Biochemist: The starting design is an antibody Fv against bacterial large ribosomal subunit protein uL24.

Target sequence: MRIKKGDSVLIIAGDDRGKTGKVLKVFSNKNRAIVEGVNFIKRHTRQTRRAQKGGIIEKEAPVNLSNLLVFCPKCSSPTKVSFKVLEGETGEKPSKVRICRKCGEII

Starting design: VH: QVQLVQSGAEVKKPGASVKVSCKASGYTFTGNIIHWVRQAPGQGLEWMGWIYLRLGIQNYAQKVQGRVTMTADTSTSTAYMDLRSLRSDDTAVYYCARNGIRQKMGVWGQGTTVTVSS VL: DIVMTQTPLSLSVTPGQPASISCKSSQSLLYYDGNSKLYWYLQKPGQPPQLLIYEASNRASGVPDRFSGSGSGTDFTLKISRVEAEDVGIYYCMQGIQTPYTFGQGTKVEIK

Computed backbone of the complex, before any changes:
Amino acid sequence: MRIKKGDSVLIIAGDDRGKTGKVLKVFSNKNRAIVEGVNFIKRHTRQTRRAQKGGIIEKEAPVNLSNLLVFCPKCSSPTKVSFKVLEGETGEKPSKVRICRKCGEII
Amino acid sequence: QVQLVQSGAEVKKPGASVKVSCKASGYTFTGNIIHWVRQAPGQGLEWMGWIYLRLGIQNYAQKVQGRVTMTADTSTSTAYMDLRSLRSDDTAVYYCARNGIRQKMGVWGQGTTVTVSS
Amino acid sequence: DIVMTQTPLSLSVTPGQPASISCKSSQSLLYYDGNSKLYWYLQKPGQPPQLLIYEASNRASGVPDRFSGSGSGTDFTLKISRVEAEDVGIYYCMQGIQTPYTFGQGTKVEIK
Repeated sequence: MRIKKGDSVLIIAGDDRGKTGKVLKVFSNKNRAIVEGVNFIKRHTRQTRRAQKGGIIEKEAPVNLSNLLVFCPKCSSPTKVSFKVLEGETGEKPSKVRICRKCGEII
Repeated sequence: QVQLVQSGAEVKKPGASVKVSCKASGYTFTGNIIHWVRQAPGQGLEWMGWIYLRLGIQNYAQKVQGRVTMTADTSTSTAYMDLRSLRSDDTAVYYCARNGIRQKMGVWGQGTTVTVSS
Repeated sequence: DIVMTQTPLSLSVTPGQPASISCKSSQSLLYYDGNSKLYWYLQKPGQPPQLLIYEASNRASGVPDRFSGSGSGTDFTLKISRVEAEDVGIYYCMQGIQTPYTFGQGTKVEIK
């Protein structure tokens, strides 16, 4: 997956263009992610037996992965990623790693 | 040999605007972000924002949001910071800076003094 | 915003003696790559800031080995093993883990 939980990302399109944040969750089957502090929507909360007051709260909604660039931890720059398959030892499962297209380091 | 060379000192009245330039020279560009940082007389450093040069995407500090525009001309390797509606507390030295490998704000311009006085 | 707190705010040091500066962040600066995104800068009189230490403990190119950084997470220290006249200036820590990037208040180092 190009974008993973825990990544620092830049929003490159839409109303949140230029904002940054940490990826909190990835929905790979829908090509979306939740980014901390980005894409707030209003949610109606209703009064419950424990809560004295309902109201409107803001919560992050998913954003499209195509709107995200990852910050490379090595070159401190927004970057696209490529993938490299690392062969395992005999009898081990091959692994897939992300490569920063700016500096060539594993992310 | 990376260098960032900034435009010269400016004196402005309250309500005016200032545009500071920052020209990068002497290197193959490896980072795409130029930061702007200011320092009021006798005070510490305050990050104002950055511009991601490749896409022209900005991230501004909340304190200057709405009054600042950061732009770039990639053909001349020059970044610009335009600060509008100047106030006396905008009097500061304004620095541009860029990242190196793992080295956030590793290279700094010489600074541009902006004085805002009646 | 992440608050960066430096102590002390001022040091007067006899030449050749050690100096130590503390920097504390209001949130962890530890990134998933195992590195703390903490940076130290020196601003000599009349000069722009210059990077001394990146990612808590790595010296930038050309920085003498009498400078060392340590710490992880929220607590960081810059040490100068033997202060020289050229080390006079204001030292800043900065967090680079999230925008807005924020600096400590600065520590002024002077020679007695």

How does it sit?

Structural biologist: All structures and binding effects here are computed, not measured. Numbering is sequential along each chain; antibody residues are marked VH or VL, and the rest are the target's. CDR-H2 covers a hydrophobic patch including Leu10, Ile12, Leu69 and Phe71. CDR-H3 runs along Lys74 to Ser76, CDR-L1 lies near Ser8 and Pro73, and CDR-L3 reaches Thr20.

Biochemist: Each round is compared with the best so far, the working design. What does VH p.Trp50Ile/p.Arg54Ala do?

Structural biologist: The tryptophan rests against Leu10, Thr20 and Phe71, and the arginine sits near the similarly charged Lys102. The pair comes out behind in the prediction. No reliable binding pose emerges, but losing the broad ring may outweigh any relief from repulsion.

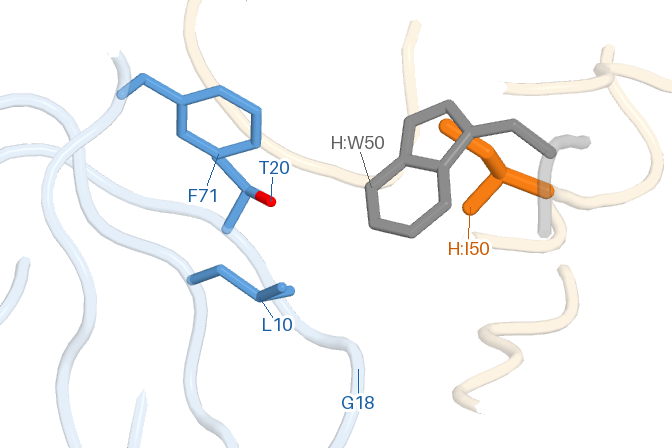
VH p.Trp50Ile, with the old side chain gray, the new one orange, and target Leu10, Thr20 and Phe71 blue. These views use one predicted model apiece and draw its polar contacts as dashes; the text counts only contacts that most of the models share.

Biochemist: And VH p.Asn59Pro/p.Lys104Gly?

Structural biologist: The asparagine hydrogen-bonds to the Gly18 backbone, while the lysine grazes Ser76. Predicted binding is reduced. The complex cannot be placed confidently, though proline could not donate that bond and might distort the backbone.

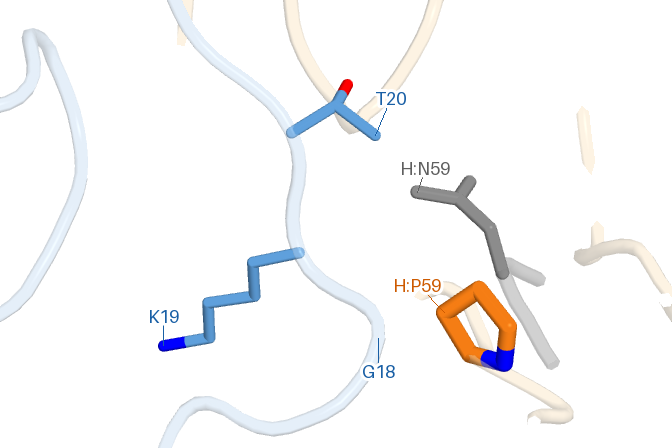
VH p.Asn59Pro beside target Gly18, Lys19 and Thr20.

Biochemist: What about VH p.Gly100Pro/VL p.Tyr31Lys?

Structural biologist: The glycine just reaches Cys75; the tyrosine lies against Ser8 and Pro73 and bonds to the Ser8 backbone. These mutations are expected to hurt. Without a dependable pose, a constrained CDR-H3 and a missing ring are both plausible causes.

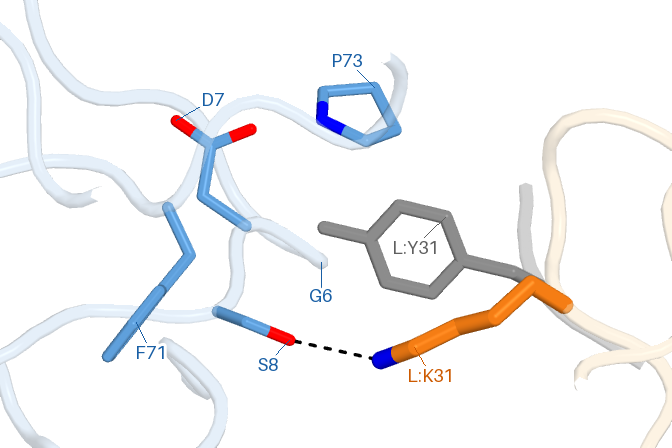
VL p.Tyr31Lys near target Ser8, Phe71 and Pro73.

Biochemist: How does VH p.Gly56Leu fare?

Structural biologist: The glycine only brushes Arg17. This mutation is predicted to improve binding and enters the working design. Leucine makes the same marginal contact, so the contacts don't explain the gain.

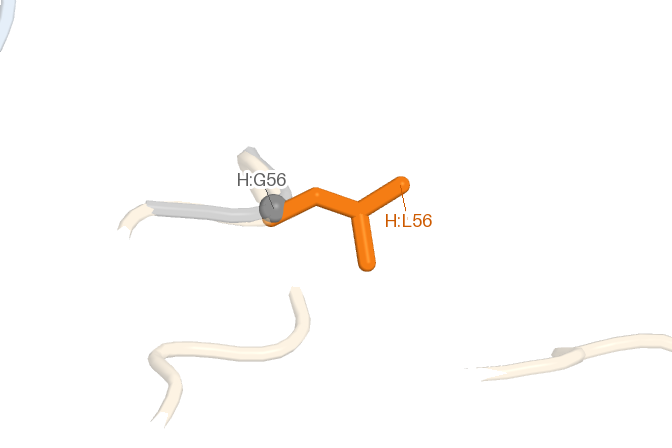
VH p.Gly56Leu, with no target residue close enough to draw.

Biochemist: What happens with VH p.Gln58Pro/p.Ile101Tyr?

Structural biologist: The glutamine skims Gly18, and the isoleucine leans on Cys75. The pair comes out ahead in the prediction, and both are kept. Proline stays peripheral, while tyrosine lies against Lys74 and hydrogen-bonds to Glu105. Elsewhere, VH Tyr52 gains contact with Leu69, and VH Ile57 loses Leu10. The new bond may contribute, although neither mutation is tested alone.

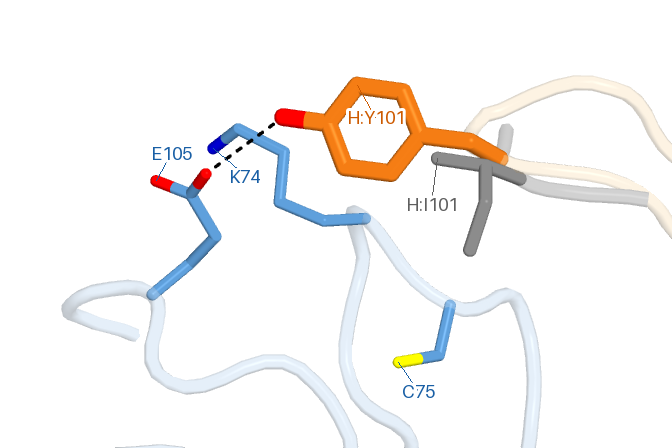
VH p.Ile101Tyr with target Lys74, Cys75 and Glu105.

Biochemist: And VH p.Ile57Leu/VL p.Tyr31His?

Structural biologist: The isoleucine contacts Ile12 and Arg17; the tyrosine touches Ser8 and Pro73 and makes its backbone bond. Predicted binding is greatly reduced, with no trustworthy pose. Both changes look conservative, but altered branching or a shorter ring could spoil a close fit.

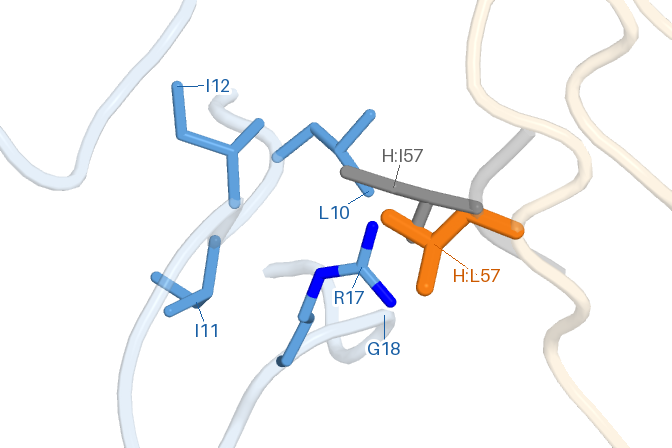
VH p.Ile57Leu among target Leu10, Ile12 and Arg17.

Biochemist: What does VH p.Arg102Tyr/VL p.Thr99Gln do?

Structural biologist: The arginine lies along Lys74, their backbones hydrogen-bonded, and the threonine bonds to Thr20. This round comes out far behind in the prediction. The new arrangement is uncertain; tyrosine might disturb the backbone pairing, or glutamine might be too long for Thr20.

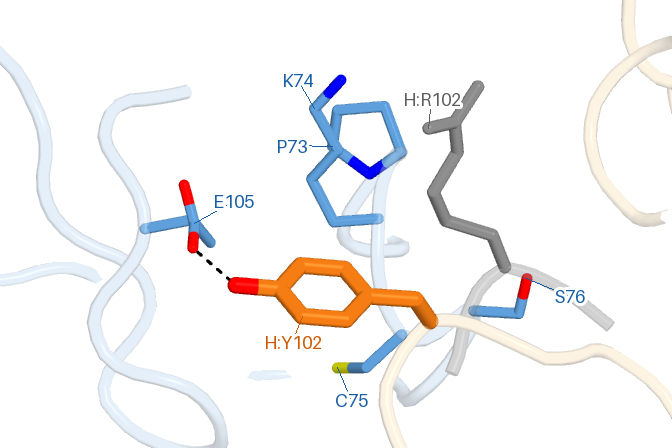
VH p.Arg102Tyr near target Lys74, Ser76 and Glu105.

Biochemist: How about VH p.Tyr101Ile/p.Lys104Arg?

Structural biologist: The tyrosine contacts Lys74 and bonds to Glu105, and the lysine now rests on Ser76. The combination is predicted to impair binding. Arginine adds a bond to the Ser76 backbone, but isoleucine scarcely reaches Lys74 and cannot bond to Glu105, suggesting that the tyrosine's contacts are worth more.

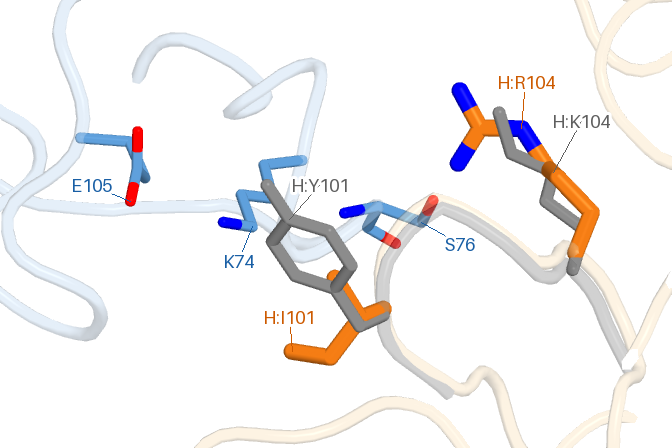
VH p.Tyr101Ile/p.Lys104Arg with target Lys74, Ser76 and Glu105.

Biochemist: And VH p.Leu55Phe/VL p.Ile97Trp?

Structural biologist: The leucine sits on Ile12 and bonds through its backbone to Arg17; the isoleucine grazes Ser8. Together the mutations are expected to hurt. Yet phenylalanine keeps the leucine's contacts and adds Leu69, tryptophan meets Lys22, and VL Lys37 gains a bond to the Pro73 backbone. The contacts leave this loss unexplained.

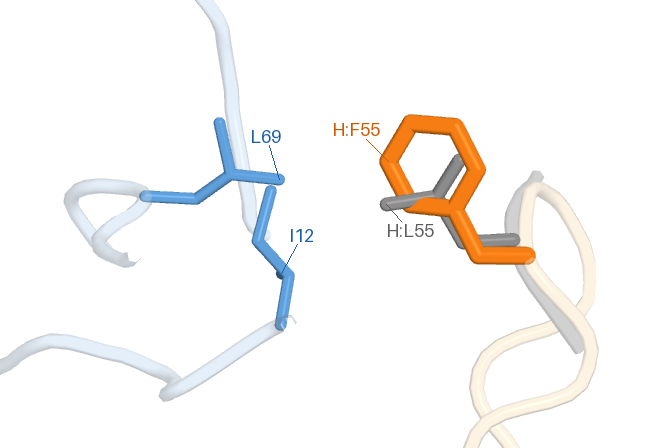
VH p.Leu55Phe beside target Ile12 and Leu69.

Biochemist: What comes of VH p.Arg54Trp/p.Arg102Asp?

Structural biologist: VH Arg54 is now near the positive Lys80, and VH Arg102 pairs with the Lys74 backbone. The change is predicted to impair binding severely, and no convincing pose results. Both rounds replacing VH Arg102 lose heavily, which hints that it supports the pairing, though each includes another mutation.

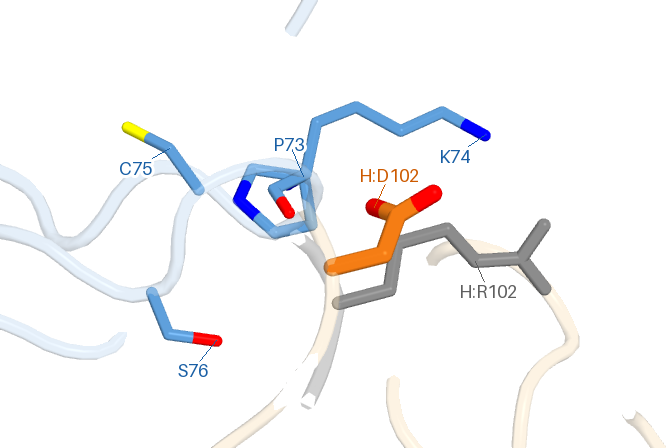
VH p.Arg102Asp alongside target Pro73 through Ser76.

Biochemist: What about VH p.Gln103His/p.Lys104Glu?

Structural biologist: The glutamine brushes Ser76, and the lysine rests against it. Predicted binding is improved, so both join the working design. Each new residue only grazes Ser76, and VL Tyr32 loses contact with Gly6. Contacts offer no explanation, although less positive charge might suit this lysine-rich target.

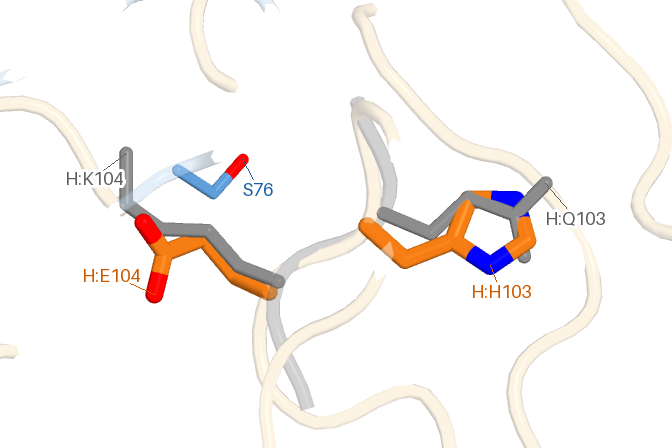
VH p.Gln103His/p.Lys104Glu near target Ser76.

Biochemist: And VL p.Lys37Trp?

Structural biologist: In the working design, this lysine hardly meets Pro73. The mutation comes out behind in the prediction. Tryptophan does settle against Pro73, so the cost may lie in its bulk or the lost charge.

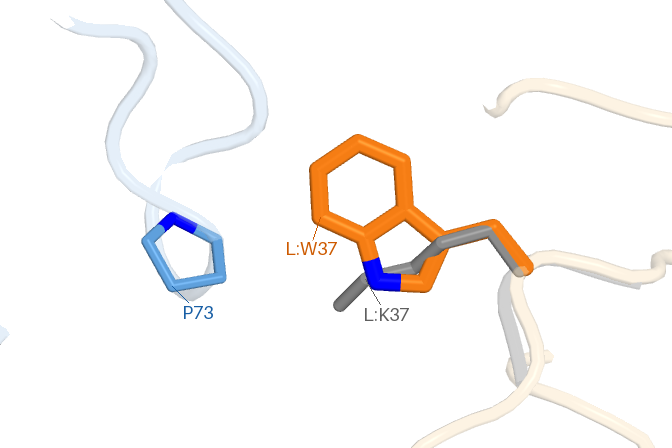
VL p.Lys37Trp beside target Pro73.

Biochemist: How does VH p.Ile33Ser/p.Asn99Glu fare?

Structural biologist: The isoleucine covers Pro78, while the asparagine touches Ser76 and bonds to its backbone. The pair is expected to hurt badly. There is no reliable pose, but serine offers little hydrophobic surface, and glutamate puts a charge where a neutral amide fits.

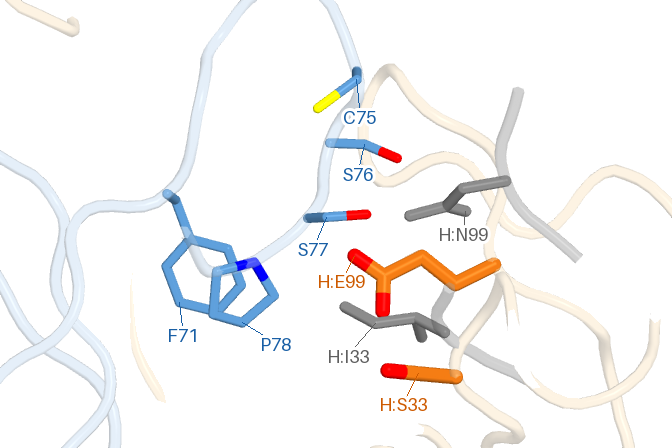
VH p.Ile33Ser/p.Asn99Glu with target Ser76, Ser77 and Pro78.

Biochemist: What does VH p.Tyr52Glu do?

Structural biologist: The tyrosine nestles among Leu10, Leu69 and Pro78, bonding to the Pro78 backbone. Predicted binding is sharply reduced. Glutamate still touches Leu10 and Pro78 but loses Leu69 and the bond. VH Gly31 also loses its backbone bond to Ser77, despite added packing elsewhere. A charge is probably costly to bury in this hydrophobic patch.

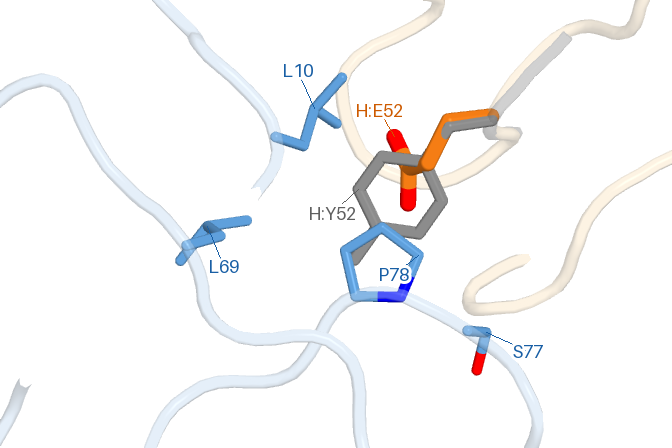
VH p.Tyr52Glu among target Leu10, Leu69 and Pro78.

Biochemist: And VH p.Tyr101Phe/VL p.Tyr31Gln?

Structural biologist: VH Tyr101 contacts Lys74 and bonds to Glu105; VL Tyr31 spans Asp7, Ser8 and Pro73, bonding to the Ser8 backbone. This round comes out behind in the prediction. Phenylalanine touches Lys74, Cys103 and Glu105 without the bond, and glutamine merely skims Ser8 and Pro73. VL Tyr32 loses its Arg98 bond, while VL Lys37 regains one to Pro73. Losing either tyrosine could be responsible.

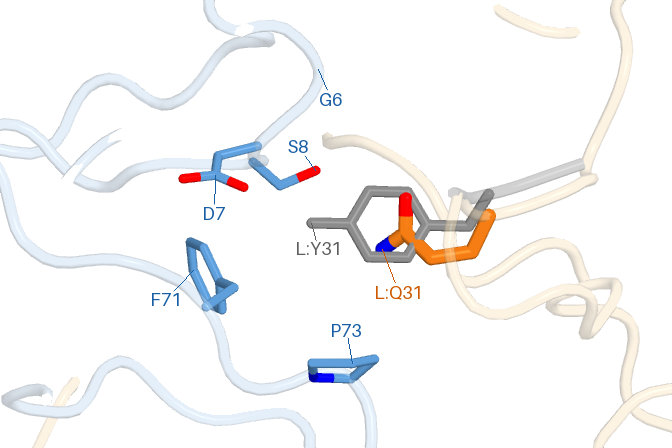
VL p.Tyr31Gln near target Asp7, Ser8 and Pro73.

Biochemist: What about VL p.Tyr32Ile/p.Asp33Ile?

Structural biologist: The tyrosine bonds to Arg98 and the Ile107 backbone, and the aspartate touches Pro73. The pair is expected to help and is carried forward. Both isoleucines press against Pro73, VL Ile33 also reaches Lys74, and VL Tyr31 gains a bond to the Phe71 backbone. Hydrophobic cover around Pro73 may more than repay the lost bonds.

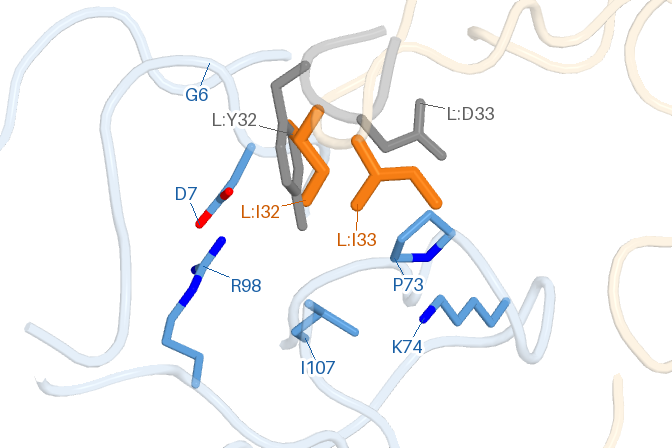
VL p.Tyr32Ile/p.Asp33Ile with target Pro73, Lys74, Arg98 and Ile107.

Biochemist: Which design is best overall?

Structural biologist: The one carrying VH p.Gly56Leu/p.Gln58Pro/p.Ile101Tyr/p.Gln103His/p.Lys104Glu and VL p.Tyr32Ile/p.Asp33Ile. It comes out far ahead of the start in the prediction, with a confidently modelled interface.

Its sequence: VH: QVQLVQSGAEVKKPGASVKVSCKASGYTFTGNIIHWVRQAPGQGLEWMGWIYLRLLIPNYAQKVQGRVTMTADTSTSTAYMDLRSLRSDDTAVYYCARNGYRHEMGVWGQGTTVTVSS VL: DIVMTQTPLSLSVTPGQPASISCKSSQSLLYIIGNSKLYWYLQKPGQPPQLLIYEASNRASGVPDRFSGSGSGTDFTLKISRVEAEDVGIYYCMQGIQTPYTFGQGTKVEIK

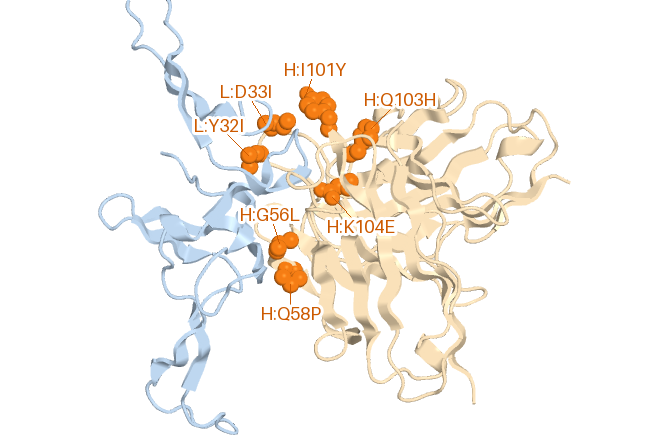
The whole final complex, with the target pale blue, the binder pale orange and side chains that differ from the start as orange spheres.

Biochemist: So what does this target want from a binder?

Structural biologist: The predictions favor aromatic and aliphatic cover for the patch around Leu10, Ile12 and Pro78, supplied by VH Ile33, VH Trp50, VH Tyr52, VH Leu55 and VH Ile57. Of these, only VH Tyr52 is tested alone. Around the patch, they favor short, neutral hydrogen-bonding groups: VH Asn59 for Gly18, VH Asn99 for Ser76 and VL Thr99 for Thr20.

Near Pro73 and Lys74, the preferred arrangement has VH Tyr101 bonding to Glu105, VH Arg102 pairing backbones with Lys74, VL Tyr31 bonding to Ser8 and Phe71, and hydrophobic VL Ile32 and VL Ile33. The predictions argue against a negative charge at VH 52 or tryptophan at VL 37 and, less directly, against shrinking the central aromatics or enlarging side chains merely to add contacts.